The target is a family 78 glycosyl hydrolase protein from Lactiplantibacillus, annotated as containing an alpha-rhamnosidase N-terminal domain. Its binding site combines a helix bearing aromatic and acidic side chains with neighbouring loops, strands and a short helical stretch near the end of the sequence shown.

Target sequence: MTVTFSNEDDHKFHKLTDQCFTANPKLLTKANISVPLTTRTIQPRRYFVATRINQAALATATWQPVTGAIALHKHERLIYDLGALYVGHFQVAIDVAGSPMDAPLLMRTRFAEQLQELSVDASRVTSWLPTAWIQDDTHHVELLPTTVQFERRYSCRYIMLEPVGQSLKWQPVLADAEFEETIDDFRQAA

Starting design, a 93-residue minibinder: GREKYRRYFRYFLERLVEKFPELKPIADFVFDNYAGEVASFLANPRATEDDAARLVRFVHRKALVQFEDVRLVLLFAVLLYQNLAGYVKEFFS

The two are predicted to dock like this:
Amino acid sequence: MTVTFSNEDDHKFHKLTDQCFTANPKLLTKANISVPLTTRTIQPRRYFVATRINQAALATATWQPVTGAIALHKHERLIYDLGALYVGHFQVAIDVAGSPMDAPLLMRTRFAEQLQELSVDASRVTSWLPTAWIQDDTHHVELLPTTVQFERRYSCRYIMLEPVGQSLKWQPVLADAEFEETIDDFRQAA
Amino acid sequence: GREKYRRYFRYFLERLVEKFPELKPIADFVFDNYAGEVASFLANPRATEDDAARLVRFVHRKALVQFEDVRLVLLFAVLLYQNLAGYVKEFFS
């Protein structure tokens, strides 16, 4: 009779699940979802620039308001704060200061939900934890000025931009950073 | 931990994929990565519909990063929320 106690809960849950799918078998198909897909543009609220990204540097960061274009010099990394957690697509305008470009820009970008994720060295992760939880993207930009549009969606509050190899005579100049939020309200669709 | 509640979540996902085969990649991803969080929710007798909404929003955001098809991800999130919120109403009210 112990089967009856466990089976009653199991039966109730199975019945709940089956009734849900029986009652609405086609209401929520991809073609029948009528939730408006609105997007909203989010601009970074503040930033800081650092030459080292470790837990101490992140904990003591001195944030600045975003008021204009930001040039990155040798070994500098730019960290934007969106002000809240969003999911969506990033874009940023990149210009050049100093001498003319003598090589393409290679830019690595990390998207983080929590600030301390920016200090994680993905190449040294030894656990089975999938690297897909570290949201990195890399762009090769042949000619500046341009606007870099990130095609993948990312879930983040913080965005770090890191020019790789740091051009020696010219600086990338970052401006007009925007994050286009993807709708995240499944309760309105339900 | 919560083997019973992982079985409940697995049952839900099996029925979901049976009805919507195109959701199998999303269902597999969510089970492989977040079944523990769902099981913990189902095991919590103090869980509320707002707790269900927070959990589903978390899963929804992770799936939006993983999969390109926004409408399929939204369909998955809606069905998951309906199940978890329904569970709260039937078992904890």

All structures here are computed, and each change in binding is a model's assessment of the interface, not a measurement. Each step mutates the best design so far.

## Step 1: Positions 61 and 91

What does R61I+F91L do to the starting design?

Prediction: The modelled interface deteriorates. Binder residue 61 keeps the target's Val87 but loses Leu85, while residue 91 keeps the target's Lys12 but loses Phe13. The smaller side chains may lack the necessary reach.

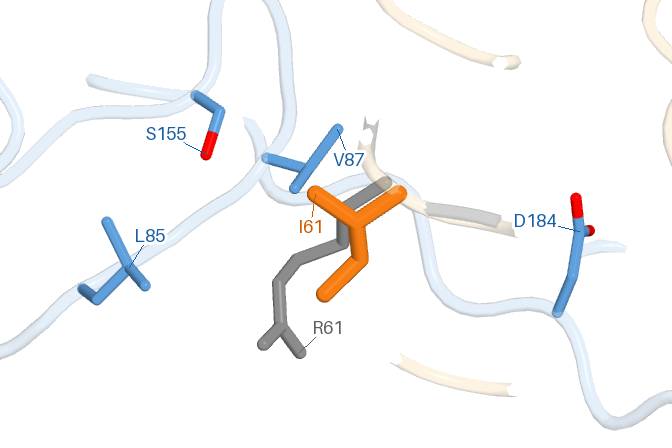
R61I, with the old side chain gray, the new one orange, and target residues Leu85, Val87 and Asp184 blue. These views use one predicted model apiece and draw its polar contacts as dashes; the discussion ignores those that don't recur across predictions.

## Step 2: Two loop residues

How does F20A+E68L fare?

Prediction: Modelled binding is about unchanged, so the starting design stays. Binder residue 68 still hydrogen-bonds to the target's Arg153 through its backbone, which needs no particular side chain. Ala20 gives up packing against the target's Phe21 and Thr29, perhaps offset by new contacts elsewhere.

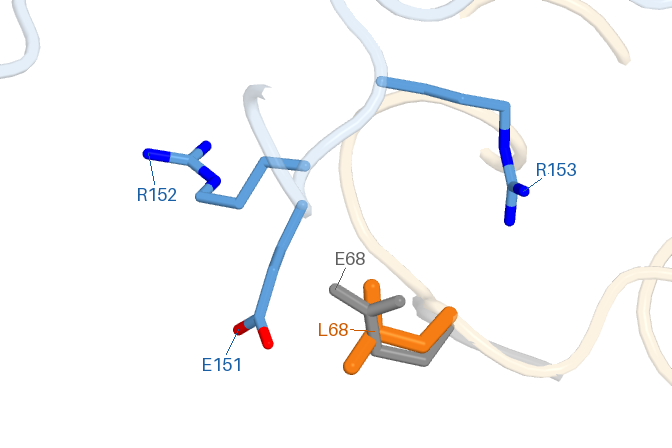
E68L beside target residues Glu151, Arg152 and Arg153.

## Step 3: Positions 8 and 57

What follows from Y8E+R57M?

Prediction: This is a poorer predicted binder. Position 8, in helix 1, loses its hydrogen bonds to the target's Asp10 and puts a negative charge beside it, which may be repulsive. Met57 cannot make arginine's hydrogen bond to the target backbone at Asp184.

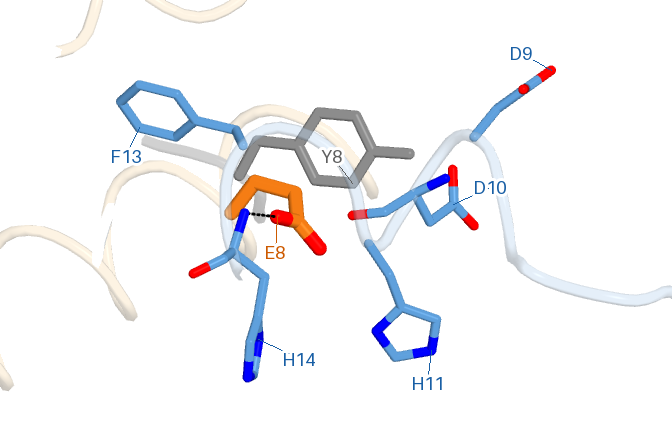
Y8E with target residues Asp10, Phe13 and His14.

## Step 4: Positions 8 and 60

What about Y8R+H60Y?

Prediction: The design is predicted to bind better, and both mutations carry forward. Arg8 forms a salt bridge with the target's Asp10 while still lying against Phe13. In helix 3, Tyr60 trades a hydrogen bond to the target's Asp184 for one to the Ile183 backbone, and reaches Phe186. Either charge pairing or added packing could be responsible.

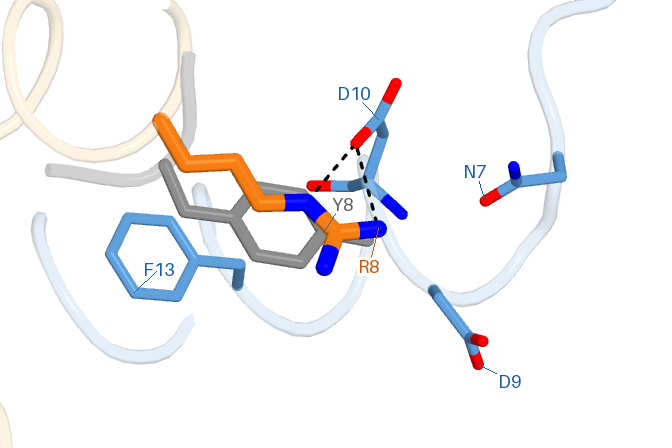
Y8R with target residues Asp9, Asp10 and Phe13.

## Step 5: Positions 12 and 64

How does the interface respond to F12R+L64V?

Prediction: The modelled interface deteriorates sharply. Arg12 touches the target's Phe13 but abandons Thr17 and Phe21. The shorter Val64 keeps its backbone hydrogen bond but no longer reaches the target's Val87 and Thr182. Lost hydrophobic packing is a plausible cause at both sites.

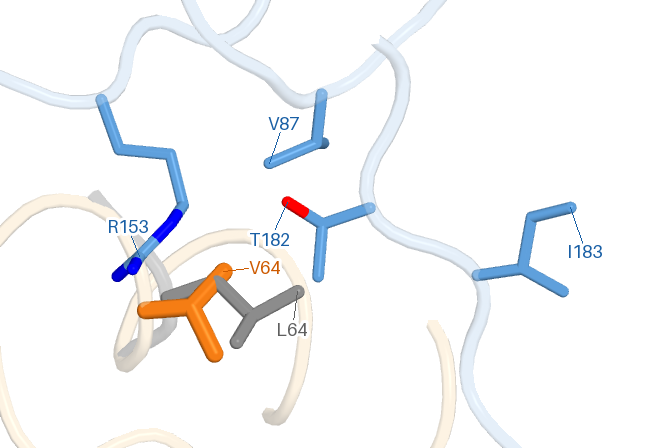
L64V among target residues Val87, Arg153 and Thr182.

## Step 6: Positions 12 and 33

What is the effect of F12Y+N33D?

Prediction: The modelled interface improves, making this the best design so far. Tyr12 retains the target's Thr17 and Phe21 and adds Phe13, spanning two turns of that helix. Binder residue 33 has no stable target contact before or after. The contacts point toward the tyrosine, but neither mutation is tested alone.

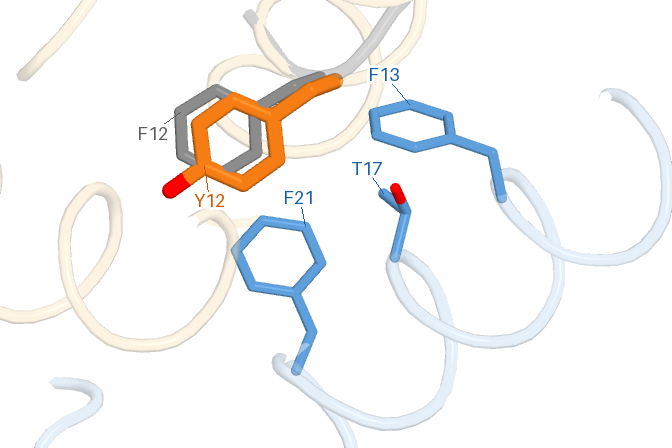
F12Y against target residues Phe13, Thr17 and Phe21.

## Step 7: Arginines in helix 4

What happens with L74R+Q82R?

Prediction: The design is predicted to bind far worse. Leu74 sits among the target's Ile33, Ile183, Phe186 and Ala189, and arginine swaps that cluster for a salt bridge to Asp185. Arg82 newly reaches the target's Leu27 and Ala190. These gains apparently cannot replace the hydrophobic fit.

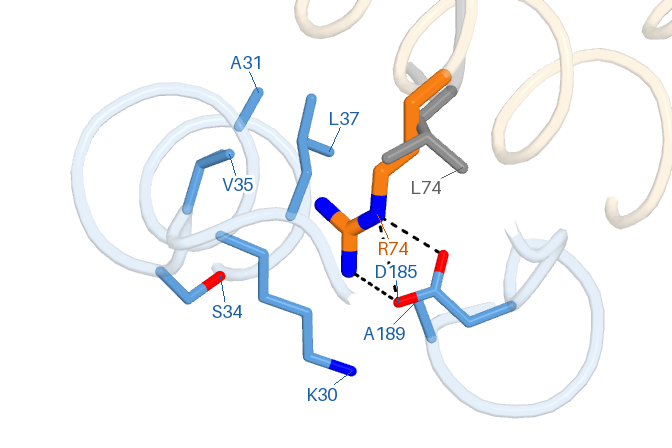
L74R near target residues Leu37, Asp185 and Ala189.

## Step 8: Positions 12 and 82

How does Y12F+Q82R compare?

Prediction: It is a poorer predicted binder. Returning to Phe12 removes the contact with the target's Phe13. Arg82 touches the target's Ala190, while the binder's Arg71 loses its hold on target Ile33. Either mutation could contribute.

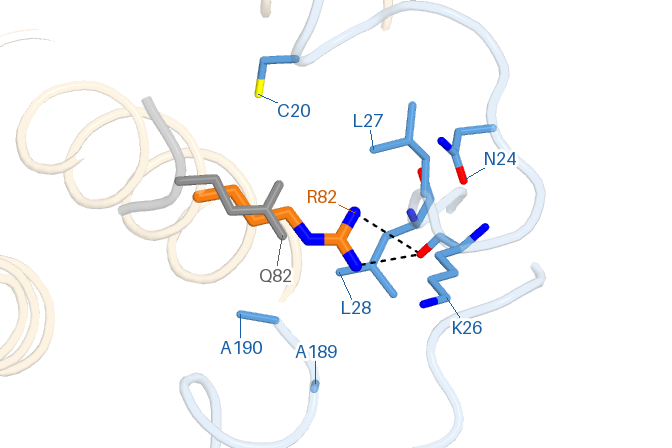
Q82R near target residues Leu27, Leu28 and Ala190.

## Step 9: Positions 12 and 71

Where does Y12D+R71Q lead?

Prediction: The modelled interface deteriorates greatly. Asp12 has no lasting target contact, and Gln71 keeps the target's Leu37 but loses Lys30 and Ile33. The binder's Arg8 also loses its salt bridge, suggesting disruption along helix 1.

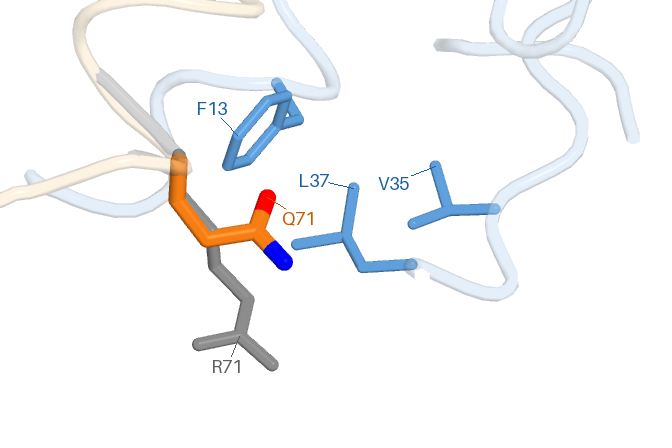
R71Q, with the old binder laid onto the new pose, and target residues Phe13, Val35 and Leu37.

## Step 10: Positions 71 and 79

What does R71Y+L79Q change?

Prediction: This is a much poorer predicted binder. Tyr71 keeps arginine's packing partners but not its hydrogen bond to the target's Ile33 backbone. Gln79 gains a bond to the target's Leu28 backbone, though a polar group may be costly where leucine grazed a mostly nonpolar surface.

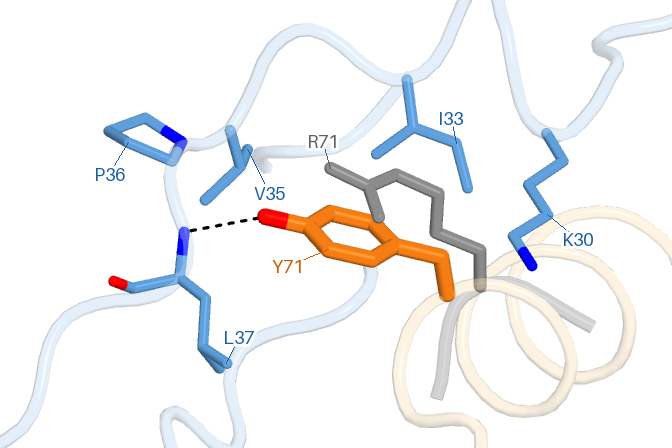
R71Y with target residues Lys30, Ile33 and Leu37.

## Step 11: Positions 11 and 53

How does Y11E+A53T turn out?

Prediction: It is predicted to bind much worse. Glu11 hydrogen-bonds to the target's His14 but loses tyrosine's packing against Thr17. Thr53 makes firmer contact with the target's Arg187. Losing the aromatic surface may outweigh both gains.

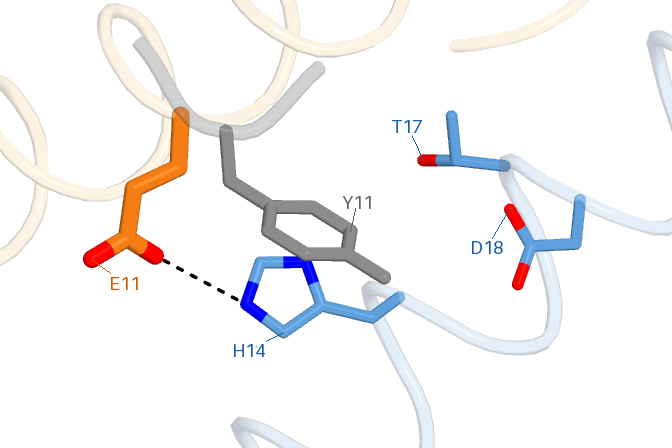
Y11E beside target residues His14, Thr17 and Asp18.

## Step 12: Positions 12 and 71 again

What comes of Y12F+R71N?

Prediction: The modelled interface deteriorates severely. Phe12 again lacks the contact with the target's Phe13. Asn71 only brushes the target's Ser34, losing Lys30, Ile33 and Leu37, probably because it is too short to stand in for arginine.

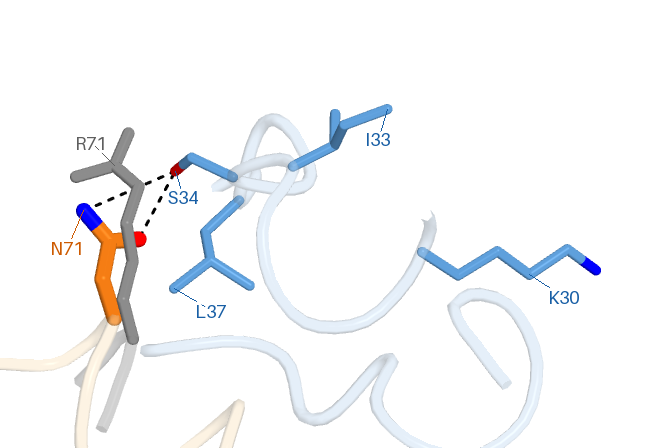
R71N with target residues Lys30, Ile33, Ser34 and Leu37.

## Step 13: Positions 8 and 78

What does R8Y+V78E do?

Prediction: The result is a far poorer predicted binder. Tyr8 replaces the salt bridge to the target's Asp10 with hydrogen bonds. Glu78 pairs with the target's Arg187 but leaves Ala190. The binder's Arg57 and Arg61 also lose their salt bridges to target Asp184, so the cost may be spread widely.

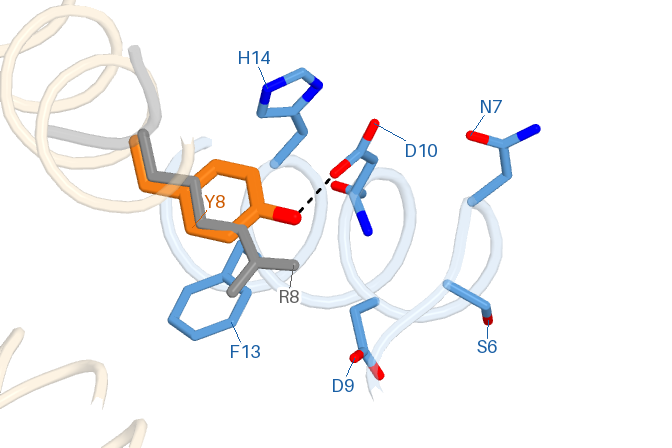
R8Y with target residues Asp9, Asp10 and Phe13.

## Step 14: The end of helix 1

How does the design take K19W+F20I?

Prediction: It is predicted to bind far worse. Trp19 keeps the target's Phe21 and adds Leu28, which binder residue 20 touches before and after. These local contacts do not explain the drop, although the binder's Tyr60, Arg71 and Leu74 each lose some packing elsewhere.

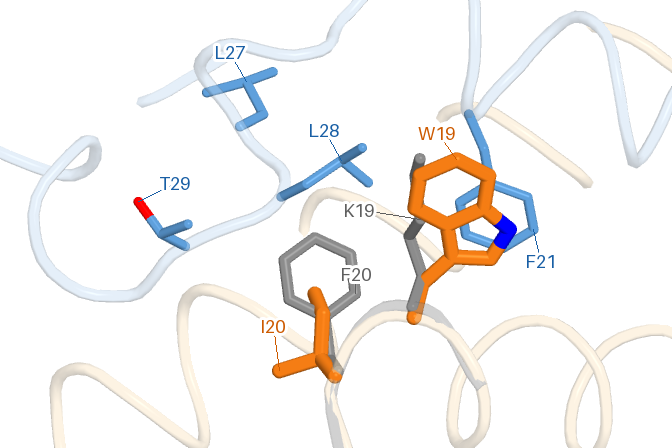
K19W+F20I beside target residues Phe21, Leu28 and Thr29.

## Step 15: Aromatics in helix 4

What happens with L75Y+V78F?

Prediction: The modelled interface deteriorates. Tyr75 moves from the target's Leu28 and Thr29 to Leu27 and Ile33. Phe78 gains the target's Leu27 and Arg187 but loses Phe186. The larger rings seem to rearrange the packing without improving the fit.

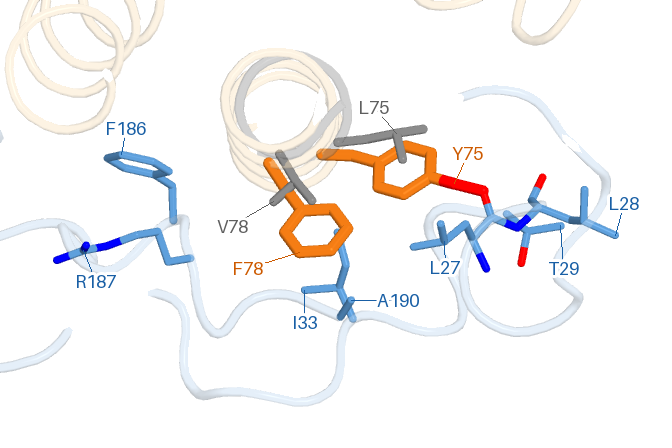
L75Y+V78F among target residues Leu27, Ile33, Phe186 and Arg187.

## Step 16: Positions 8 and 65

How does R8F+V65R fare?

Prediction: This is a much poorer predicted binder. Phe8 still touches the target's Asp10 and Phe13 but cannot form a salt bridge. Arg65 gains hydrogen bonds to the target's Gln135 and the backbone of Ala132 and Trp133, but loses Tyr154. The new bonds apparently do not compensate.

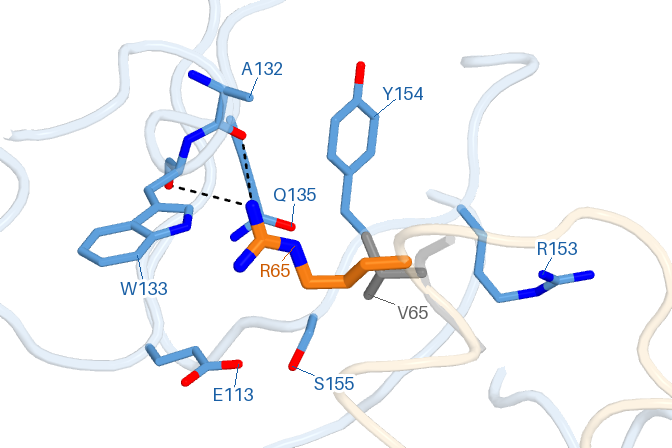
V65R near target residues Ala132, Trp133, Gln135 and Tyr154.

## What this target wants

The overall best design comes from step 6. It carries Y8R+F12Y+N33D+H60Y and is predicted to bind far better than the start.

Final sequence: GREKYRRRFRYYLERLVEKFPELKPIADFVFDDYAGEVASFLANPRATEDDAARLVRFVYRKALVQFEDVRLVLLFAVLLYQNLAGYVKEFFS

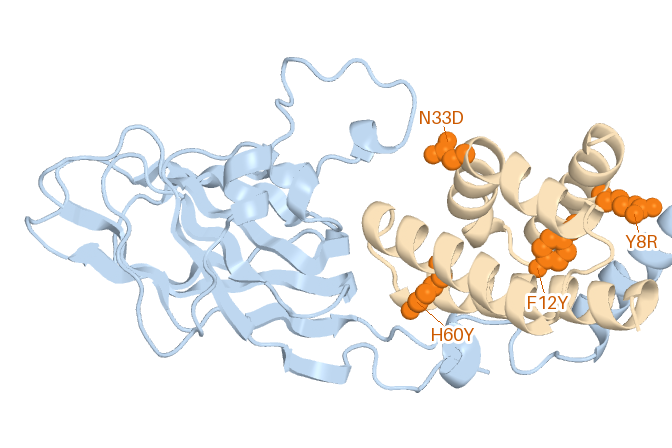
The final complex, with the target pale blue, the binder pale orange and side chains that differ from the start as orange spheres.

Because all mutations come in pairs, preferences at single positions are inferences. In binder helix 1, the predictions favor arginine at 8, facing the target's Asp10, and tyrosines at 11 and 12, covering the target helix from Phe13 to Phe21.

In helix 3, they favor Tyr60 against the target's Ile183 and Phe186, arginines at 57 and 61 beside the target's Asp184, and nonpolar Leu64 and Val65. In helix 4, they favor Arg71, which both packs and hydrogen-bonds to the target backbone, and aliphatic side chains at 74, 75, 78 and 79.

The predictions argue against acidic residues at binder positions 8, 11 and 12, charges at 74 and 78, and bulky rings together at 75 and 78. A new salt bridge or hydrogen bond looks most useful when the existing hydrophobic packing largely survives.